# Mutating a minibinder against an HD domain protein

The target, an HD domain-containing protein from Bacillota: MVYEDIYKIFPEIHEIKDKVLQQKSADALISAMEIGGWDGESVYLAPVTMNWQGCTCSLVEHIRLVTRMCMDDYKHLKKFYQANGVEFEWDIIVCGALLHDLGKFTGFVRRNGVIMHGEDANLLRHPLSGAILAAKAGLPDKIIHLIATHSFEGERSYQTAESAFVRAIDDFVFKCTVYGLKQGPVG

The starting binder, a 69-residue miniprotein: MKKLTKKEKKLDKKHRAKGKKIQKKFGLSEATMEAMLAQILVYRDEPNYDEIAKKQLKLIDKYLAEPNQ

Co-folded model of the target and the binder:
Amino acid sequence: MVYEDIYKIFPEIHEIKDKVLQQKSADALISAMEIGGWDGESVYLAPVTMNWQGCTCSLVEHIRLVTRMCMDDYKHLKKFYQANGVEFEWDIIVCGALLHDLGKFTGFVRRNGVIMHGEDANLLRHPLSGAILAAKAGLPDKIIHLIATHSFEGERSYQTAESAFVRAIDDFVFKCTVYGLKQGPVG
Amino acid sequence: MKKLTKKEKKLDKKHRAKGKKIQKKFGLSEATMEAMLAQILVYRDEPNYDEIAKKQLKLIDKYLAEPNQ
Repeated sequence: MVYEDIYKIFPEIHEIKDKVLQQKSADALISAMEIGGWDGESVYLAPVTMNWQGCTCSLVEHIRLVTRMCMDDYKHLKKFYQANGVEFEWDIIVCGALLHDLGKFTGFVRRNGVIMHGEDANLLRHPLSGAILAAKAGLPDKIIHLIATHSFEGERSYQTAESAFVRAIDDFVFKCTVYGLKQGPVG
Repeated sequence: MKKLTKKEKKLDKKHRAKGKKIQKKFGLSEATMEAMLAQILVYRDEPNYDEIAKKQLKLIDKYLAEPNQ
């Protein structure tokens, strides 16, 4: 995979203002997708979950939805919270939203045209595998922290303003999807 | 919060040592290291936690060893 593949999949990556951060974000995505056996065409087949009956939602489209919602809501939150002493870093929000599910590109794999669970994906869940992949790509501590804490495992962890925000939007989007499908969990 | 057994305390020490190694390798803050350890410890209440923890330590090493590119 090349950077142009990432730019087509996630055009929101261009909203990251720090070009070094943007490049490292693309590097992390390429690395995870190649480990999982995804390419610029097959990556759109990666699911958001295999644990919810009837859910066929695209992982790519889920990530883009969360990112776009975070970008839109940032405009409303910035004015209020800056006036109240809380800072929201734009690049941490956009990069964090784009990379929050990074570990799912290795938790779901494509082998010989078949999509399946990666080896022991339930034992090393995507917040931790994604955090390791982000660390290896040289992403900043705040991004690695956000990835590590974005799901239920991070409920008791320290949160930044940005990590709490991205986590809440991700949870909202997922719950709307699964309750809208009116189906139960698979397992 | 459940009180840890002797086995769980030993496994927590191994996981914490792994977390410190990762923290040093990548220059992570204490908060980030603690967040990553929390991912491992979520299974502490499982009856087979000993098996889960051993597999987790091996999987972490696999991810650390894989090429970044």

The site is mostly helical. The binder's second and third helices cover the target's hydrophobic Leu123, Leu124, Leu128 and Ile132, with Lys136, Asp141 and Glu153 nearby. Every structure here, and every gain, loss or tie, comes from computation rather than measurement. All mutations are in the binder.

## p.Ser29Asn/p.Leu64Trp

Q: Loop residue Ser29 hydrogen-bonds to target Asp141, while Leu64 in helix 3 grazes target Ile132 and Lys136. What do larger side chains do?

A: Predicted affinity decreases sharply. Trp64 packs against target Ile132 and Ala135, but Asn29 loses the backbone bond to Asp141, and binder Tyr63 loses its bond to target Thr106. The bulky indole may disturb its neighbor, though either mutation could be responsible.

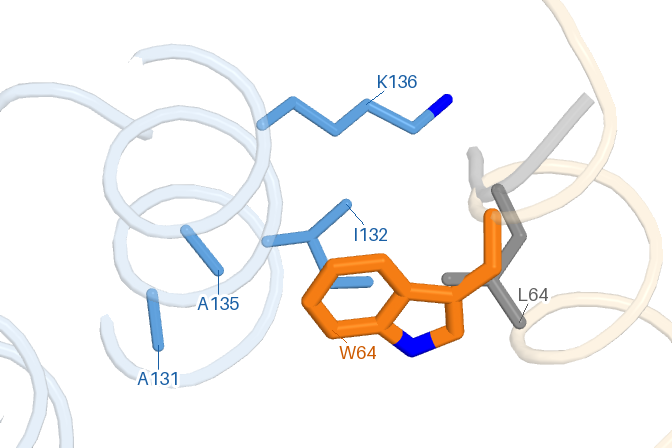
p.Leu64Trp near target Ile132, Ala135 and Lys136, with the old side chain gray, the new one orange and the target blue. The close-ups each come from a single predicted structure, whose polar contacts are dashed; a bond that most other predictions lack is treated as absent in the text.

## p.Pro67Glu

Q: Pro67, in the binder's tail, only brushes target Lys136. Does a negative charge matter here?

A: The mutation is predicted to be neutral. Glu67 stays just as peripheral and forms no salt bridge.

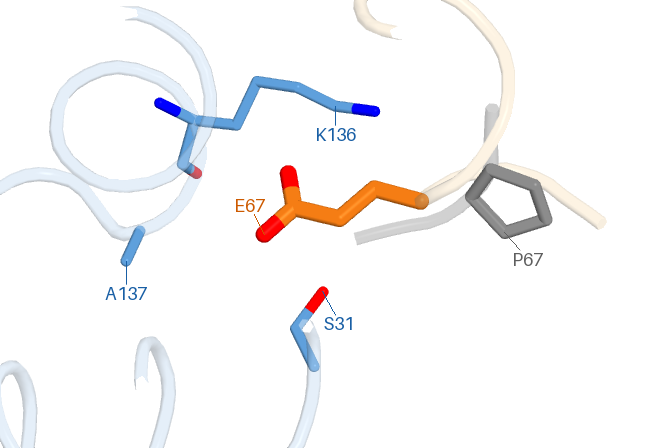
p.Pro67Glu near target Ser31, Lys136 and Ala137.

## p.Met36Asp/p.Ile40Glu

Q: In helix 2, Met36 rests on target Leu128 and Ala131, and Ile40 on Leu128. What happens when both become acidic?

A: The mutant is predicted to bind far more weakly, and no reliable pose emerges. Burying two carboxylates against a nonpolar surface probably costs too much.

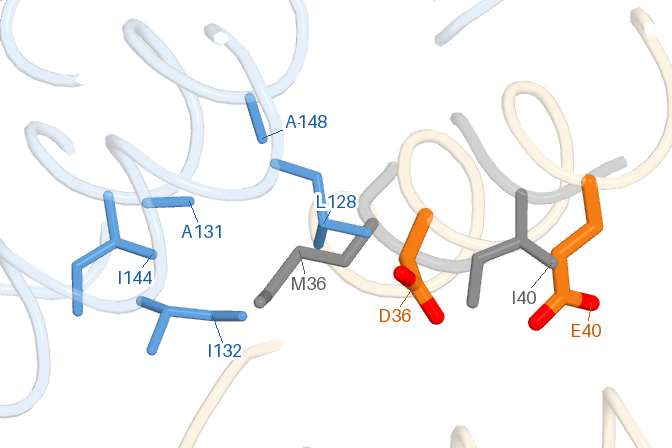
p.Met36Asp/p.Ile40Glu with target Leu128, Ala131 and Ile132.

## p.Gln39Asn

Q: Gln39 in helix 2 contacts target Pro127, Leu128 and Glu153 and hydrogen-bonds to the Ala148 backbone. How does a shorter amide fare?

A: Predicted affinity increases, making this the best design so far. Asn39 keeps all but the Pro127 contact, while binder Leu64 gains a backbone bond to target Lys136 and binder Glu66 meets target Ile35. The shorter side chain may let the binder settle more comfortably.

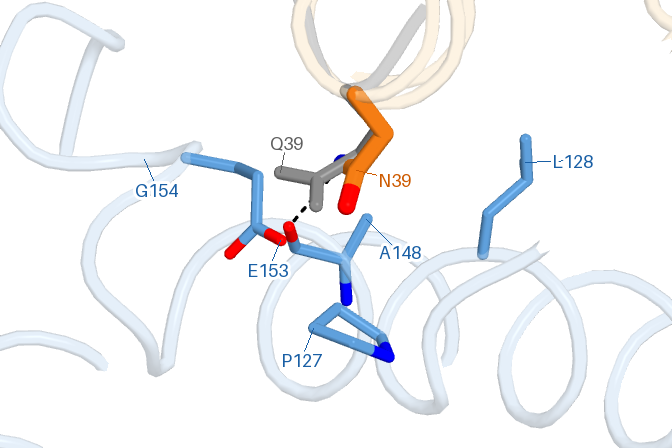
p.Gln39Asn among target Pro127, Leu128, Ala148 and Glu153.

## p.Thr32Ser/p.Ala35Ile

Q: In helix 2, Thr32 bonds to target Asp141 and packs against Ile144 and His145, while Ala35 lightly touches His145, Ala148, Thr149 and Ser157. What if one shrinks and the other grows?

A: The pair is predicted to diminish binding greatly. Ser32 keeps the hydrogen bond but loses the packing. Ile35 of the binder meets target His145, yet binder Met36 and Tyr63 lose contacts, suggesting that isoleucine wedges the surfaces apart.

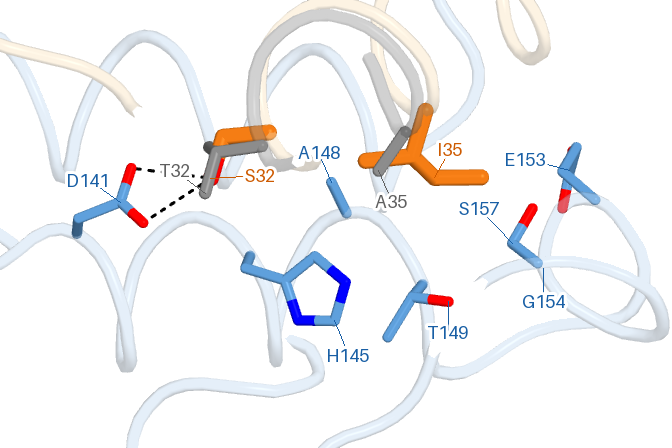
p.Thr32Ser/p.Ala35Ile near target Asp141, His145, Ala148 and Thr149.

## p.Met36His/p.Ile52Asn

Q: Met36 covers target Leu128 and Ala131, and Ile52 in helix 3 lies against target Leu123. How do polar replacements do?

A: Predicted affinity falls steeply, with no trustworthy pose to inspect. Weakening two hydrophobic contacts at once is a plausible cause.

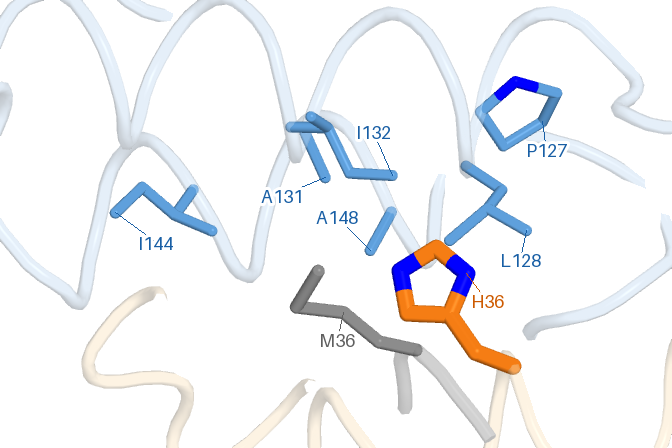
p.Met36His with target Leu128, Ala131 and Ile132.

## p.Lys62Tyr/p.Asn68Ala

Q: Lys62 in helix 3 skims target Asp120, and Asn68 in the tail touches target Lys136 and bonds to its backbone. What does replacing them do?

A: Predicted affinity is essentially unchanged. Tyr62 grazes target Ile35 and Ala68 makes no lasting contact, so these edge interactions seem to count for little.

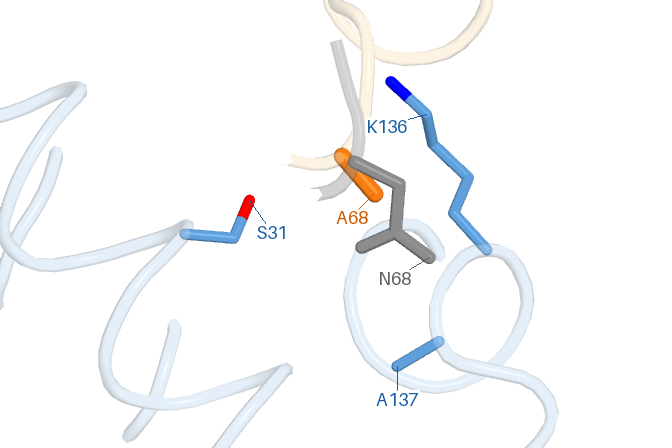
p.Asn68Ala near target Ser31, Lys136 and Ala137.

## p.Asn39Ser/p.Tyr63Trp

Q: Asn39 contacts target Leu128, Glu153 and the Ala148 backbone. Tyr63 in helix 3 bonds to target Thr106 and Lys136 and packs against Leu124, Ser129, Ile132 and Leu133. What do serine and tryptophan bring?

A: This mutant is predicted to bind more tightly and becomes the best design so far. Ser39 hydrogen-bonds to target Glu153, while Trp63 retains only Leu124 and Ile132. Binder Leu28, Ala31 and Val42 pick up target Ile144, Tyr158 and Arg125, respectively. Closer seating of helix 2 may outweigh the losses, but neither mutation is tested alone.

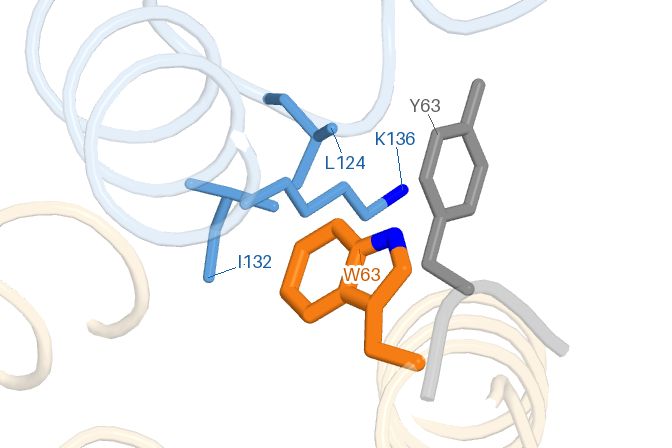
p.Tyr63Trp with target Leu124, Ile132 and Lys136, the old binder overlaid on the new pose.

## p.Thr32Ala/p.Ile52Leu

Q: Thr32 engages target Asp141, Ile144 and His145, while Ile52 now just brushes target Asn122 and Leu123. What follows from alanine and leucine?

A: The combination is predicted to be neutral, although the pose shifts. Ala32 keeps only Ile144, and Leu52 grazes Leu123. Binder Phe26 loses its packing as binder Ala31 and Ala35 gain some, so the changes may cancel.

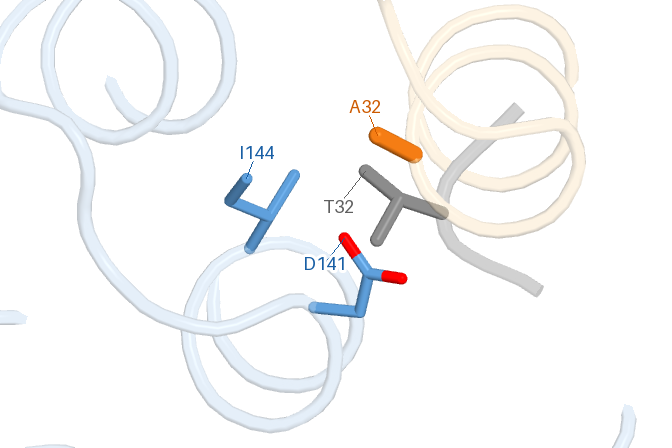
p.Thr32Ala beside target Asp141 and Ile144, the old binder overlaid on the new pose.

## p.Phe26Leu/p.Ala35Val

Q: Phe26 in helix 1 lies on target Ala135 and Lys136, and binder Ala35 sits against target Ala148. How do two branched side chains fit?

A: They are predicted to be strongly deleterious. Leu26 loses Lys136, Val35 adds target Thr149, and binder Ser39 no longer bonds to target Glu153. As with isoleucine, crowding at position 35 is a suspect, though losing the aromatic ring could also matter.

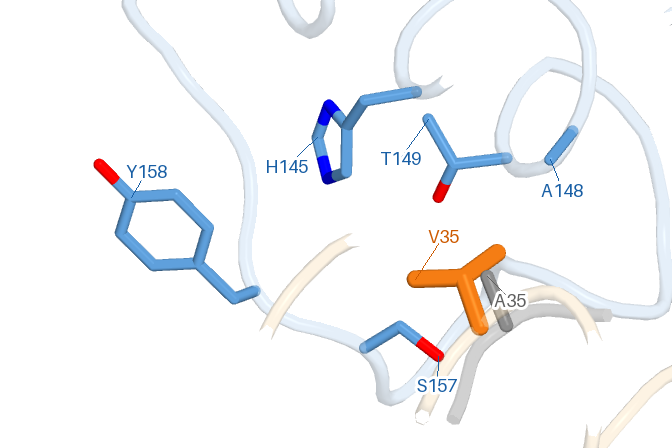
p.Ala35Val facing target His145, Ala148 and Thr149.

## p.Ser39Ala/p.Lys55Leu

Q: Ser39 bonds to target Glu153, and Lys55 in helix 3 leans on target Leu123. What if both turn nonpolar?

A: The mutant is predicted to bind more weakly. Leu55 still touches Leu123, and Ala39 packs against target Leu128 and Glu153 without the hydrogen bond. The missing hydroxyl may contribute, as may the loss of a positive charge near target Asp120.

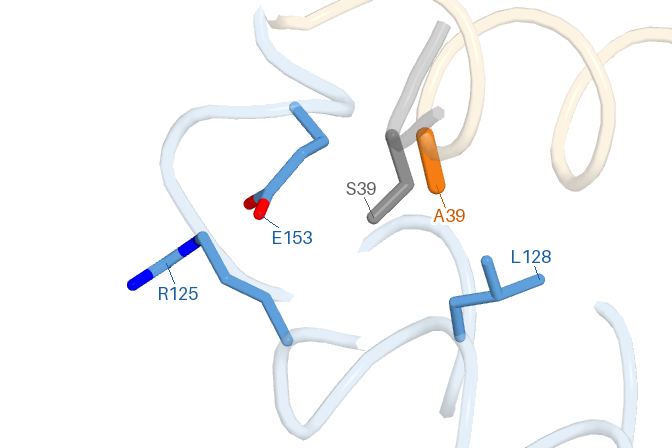
p.Ser39Ala near target Arg125, Leu128 and Glu153.

## p.Leu28Gln

Q: Leu28, in the loop before helix 2, packs against target Ile144. What does glutamine do there?

A: Predicted affinity drops a long way. Gln28 only skims target Asp141 and Ile144, and binder Ala31, Ser39 and Val42 all lose interactions. Leucine probably helps position helix 2 through hydrophobic packing that an amide cannot match.

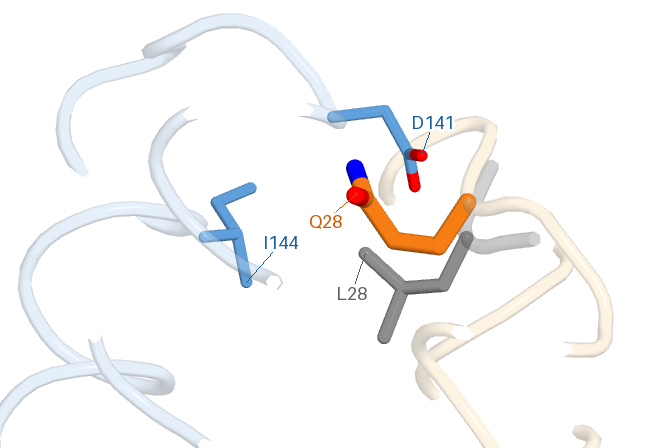
p.Leu28Gln beside target Asp141 and Ile144.

## p.His15Leu/p.Trp63Arg

Q: His15 in helix 1 has no lasting contact with the target, while Trp63 rests on target Leu124 and Ile132. What is the effect of leucine and arginine?

A: Together they are predicted to boost binding, giving a new best design so far. Arg63 packs against target Ile35, Thr106, Leu124, Ile132 and Leu133 and hydrogen-bonds to Thr106, Ser129 and Lys136. Binder Lys55 gains a salt bridge to target Asp120, although binder Ser39 loses its bond to Glu153. Arginine's long stem and polar tip seem suited to this mixed pocket. Leu15 stays off the interface but could help indirectly.

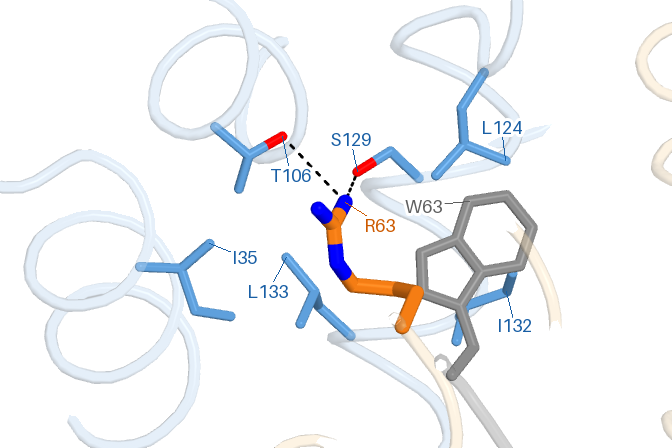
p.Trp63Arg among target Ile35, Thr106, Leu124, Ser129, Ile132 and Leu133, the old binder overlaid on the new pose.

## p.Ile60Leu/p.Arg63Tyr

Q: Ile60 in helix 3 contacts target Leu128, and Arg63 bonds to target Thr106, Ser129 and Lys136. What happens with leucine and the original tyrosine?

A: Predicted affinity decreases. Leu60 only grazes target Leu124 and Ile132, Tyr63 packs on those residues without hydrogen bonds, and binder Lys55 loses its salt bridge. This fits a useful role for arginine, though the looser contact at position 60 may share the blame.

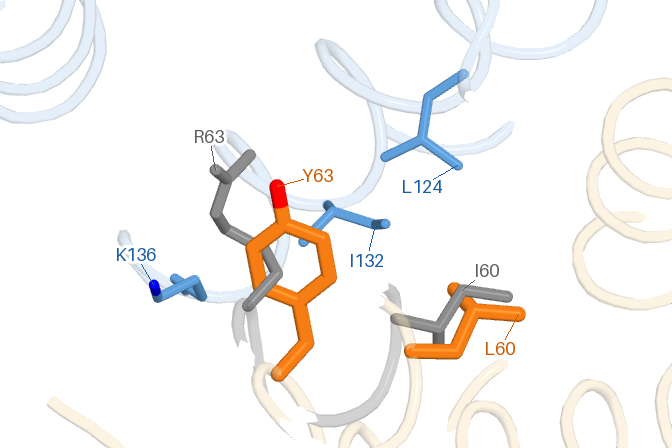
p.Ile60Leu/p.Arg63Tyr near target Leu124, Ile132 and Lys136, the old binder overlaid on the new pose.

## p.Met36Gln/p.Leu64Phe

Q: Met36 packs against target Leu128 and Ala131, while Leu64 touches target Ile132 and bonds through its backbone to Lys136. How do glutamine and phenylalanine compare?

A: Much weaker binding is predicted. Gln36 retains only Leu128, and Phe64 packs against Ile132 and Lys136 without the backbone bond. Both a polar residue at 36 and an aromatic at 64 echo earlier losses, so either could be at fault.

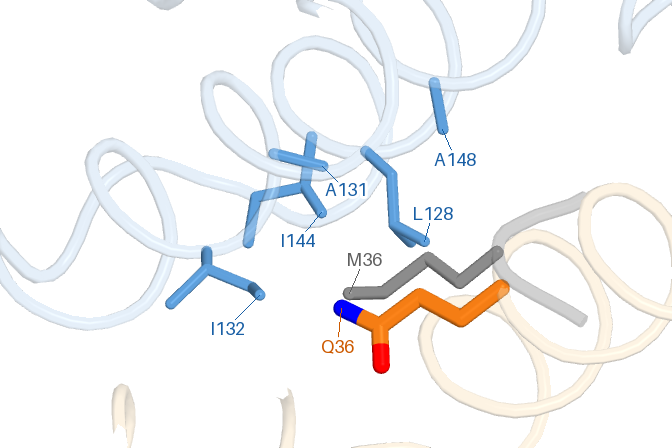
p.Met36Gln with target Leu128, Ala131 and Ile132.

## p.Ile60Pro

Q: Ile60 rests on target Leu128. What does proline do in its place?

A: It is predicted to be severely deleterious, and the binder's placement becomes uncertain. Proline lacks a backbone NH and probably distorts helix 3, which carries much of the interface.

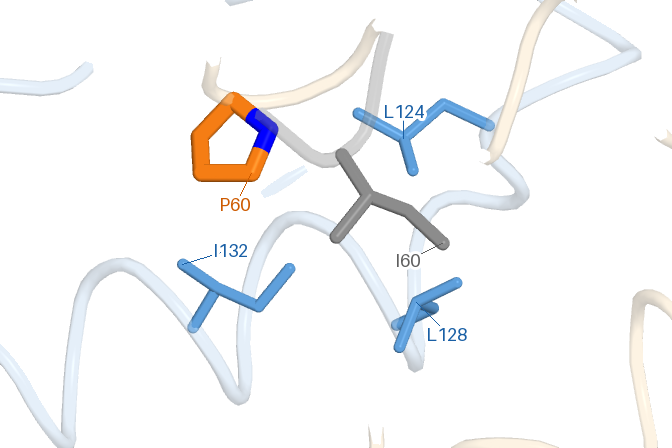
p.Ile60Pro near target Leu124, Leu128 and Ile132, the mutant overlaid on the earlier pose.

## p.Ser39Glu/p.Gln56Lys

Q: Ser39 touches target Leu128 and Glu153, while Gln56 in helix 3 packs against target Leu123 and bonds to its backbone. What do charges do here?

A: The pair is predicted to diminish binding. Lys56 keeps the bond but loses the packing. Glu39 bonds to the backbone of target Arg125 and Leu128 but sits close to Glu153, where repulsion may outweigh those gains.

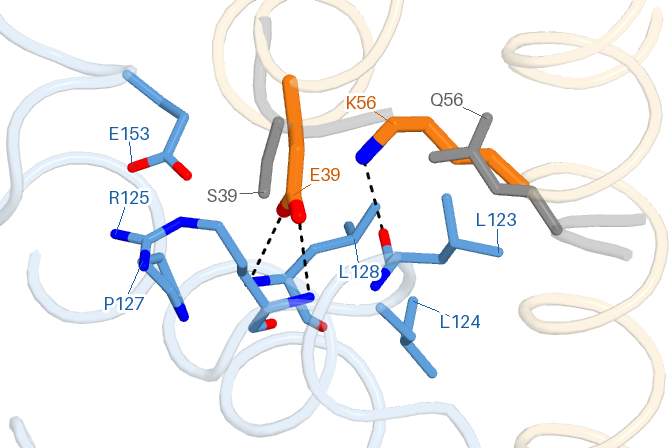
p.Ser39Glu/p.Gln56Lys near target Leu123, Arg125, Leu128 and Glu153.

## The final design

The best design overall carries p.His15Leu/p.Gln39Ser/p.Tyr63Arg. It is predicted to bind far more tightly than the start, with a confidently modelled interface.

Its sequence: MKKLTKKEKKLDKKLRAKGKKIQKKFGLSEATMEAMLASILVYRDEPNYDEIAKKQLKLIDKRLAEPNQ

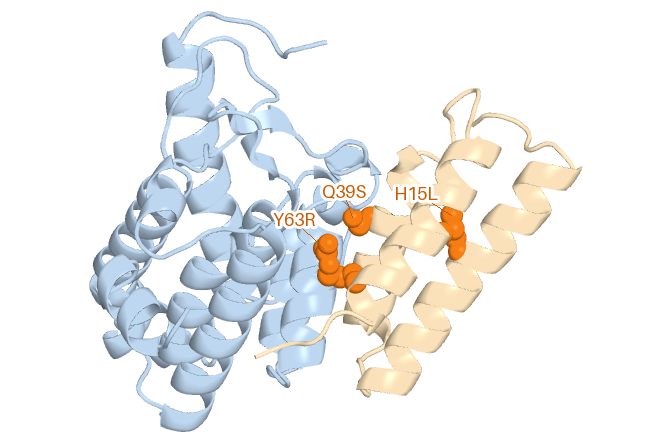
The final complex, with the target pale blue, the binder pale orange and the mutated side chains as orange spheres.

## What this target wants

Most mutations came in pairs, so many single-position lessons are inferences. The predictions favor a hydrophobic center, with binder Met36, Ile40 and Ile60 around target Leu128, flanked by Phe26 and Leu28. Position 35 appears to need something as small as alanine, and position 39 a short, uncharged polar side chain beside target Glu153.

At position 63 they favor arginine, which reaches target Thr106 and Ser129 across a nonpolar surface. Binder Ser29 bonds to target Asp141, Lys55 to Asp120 and Gln56 to the Leu123 backbone, while binder positions 32, 62, 67 and 68 look more forgiving.

The predictions argue against polar residues at 28, 36 and 40, branched side chains at 35, an acid at 39, aromatics at 64 and proline at 60.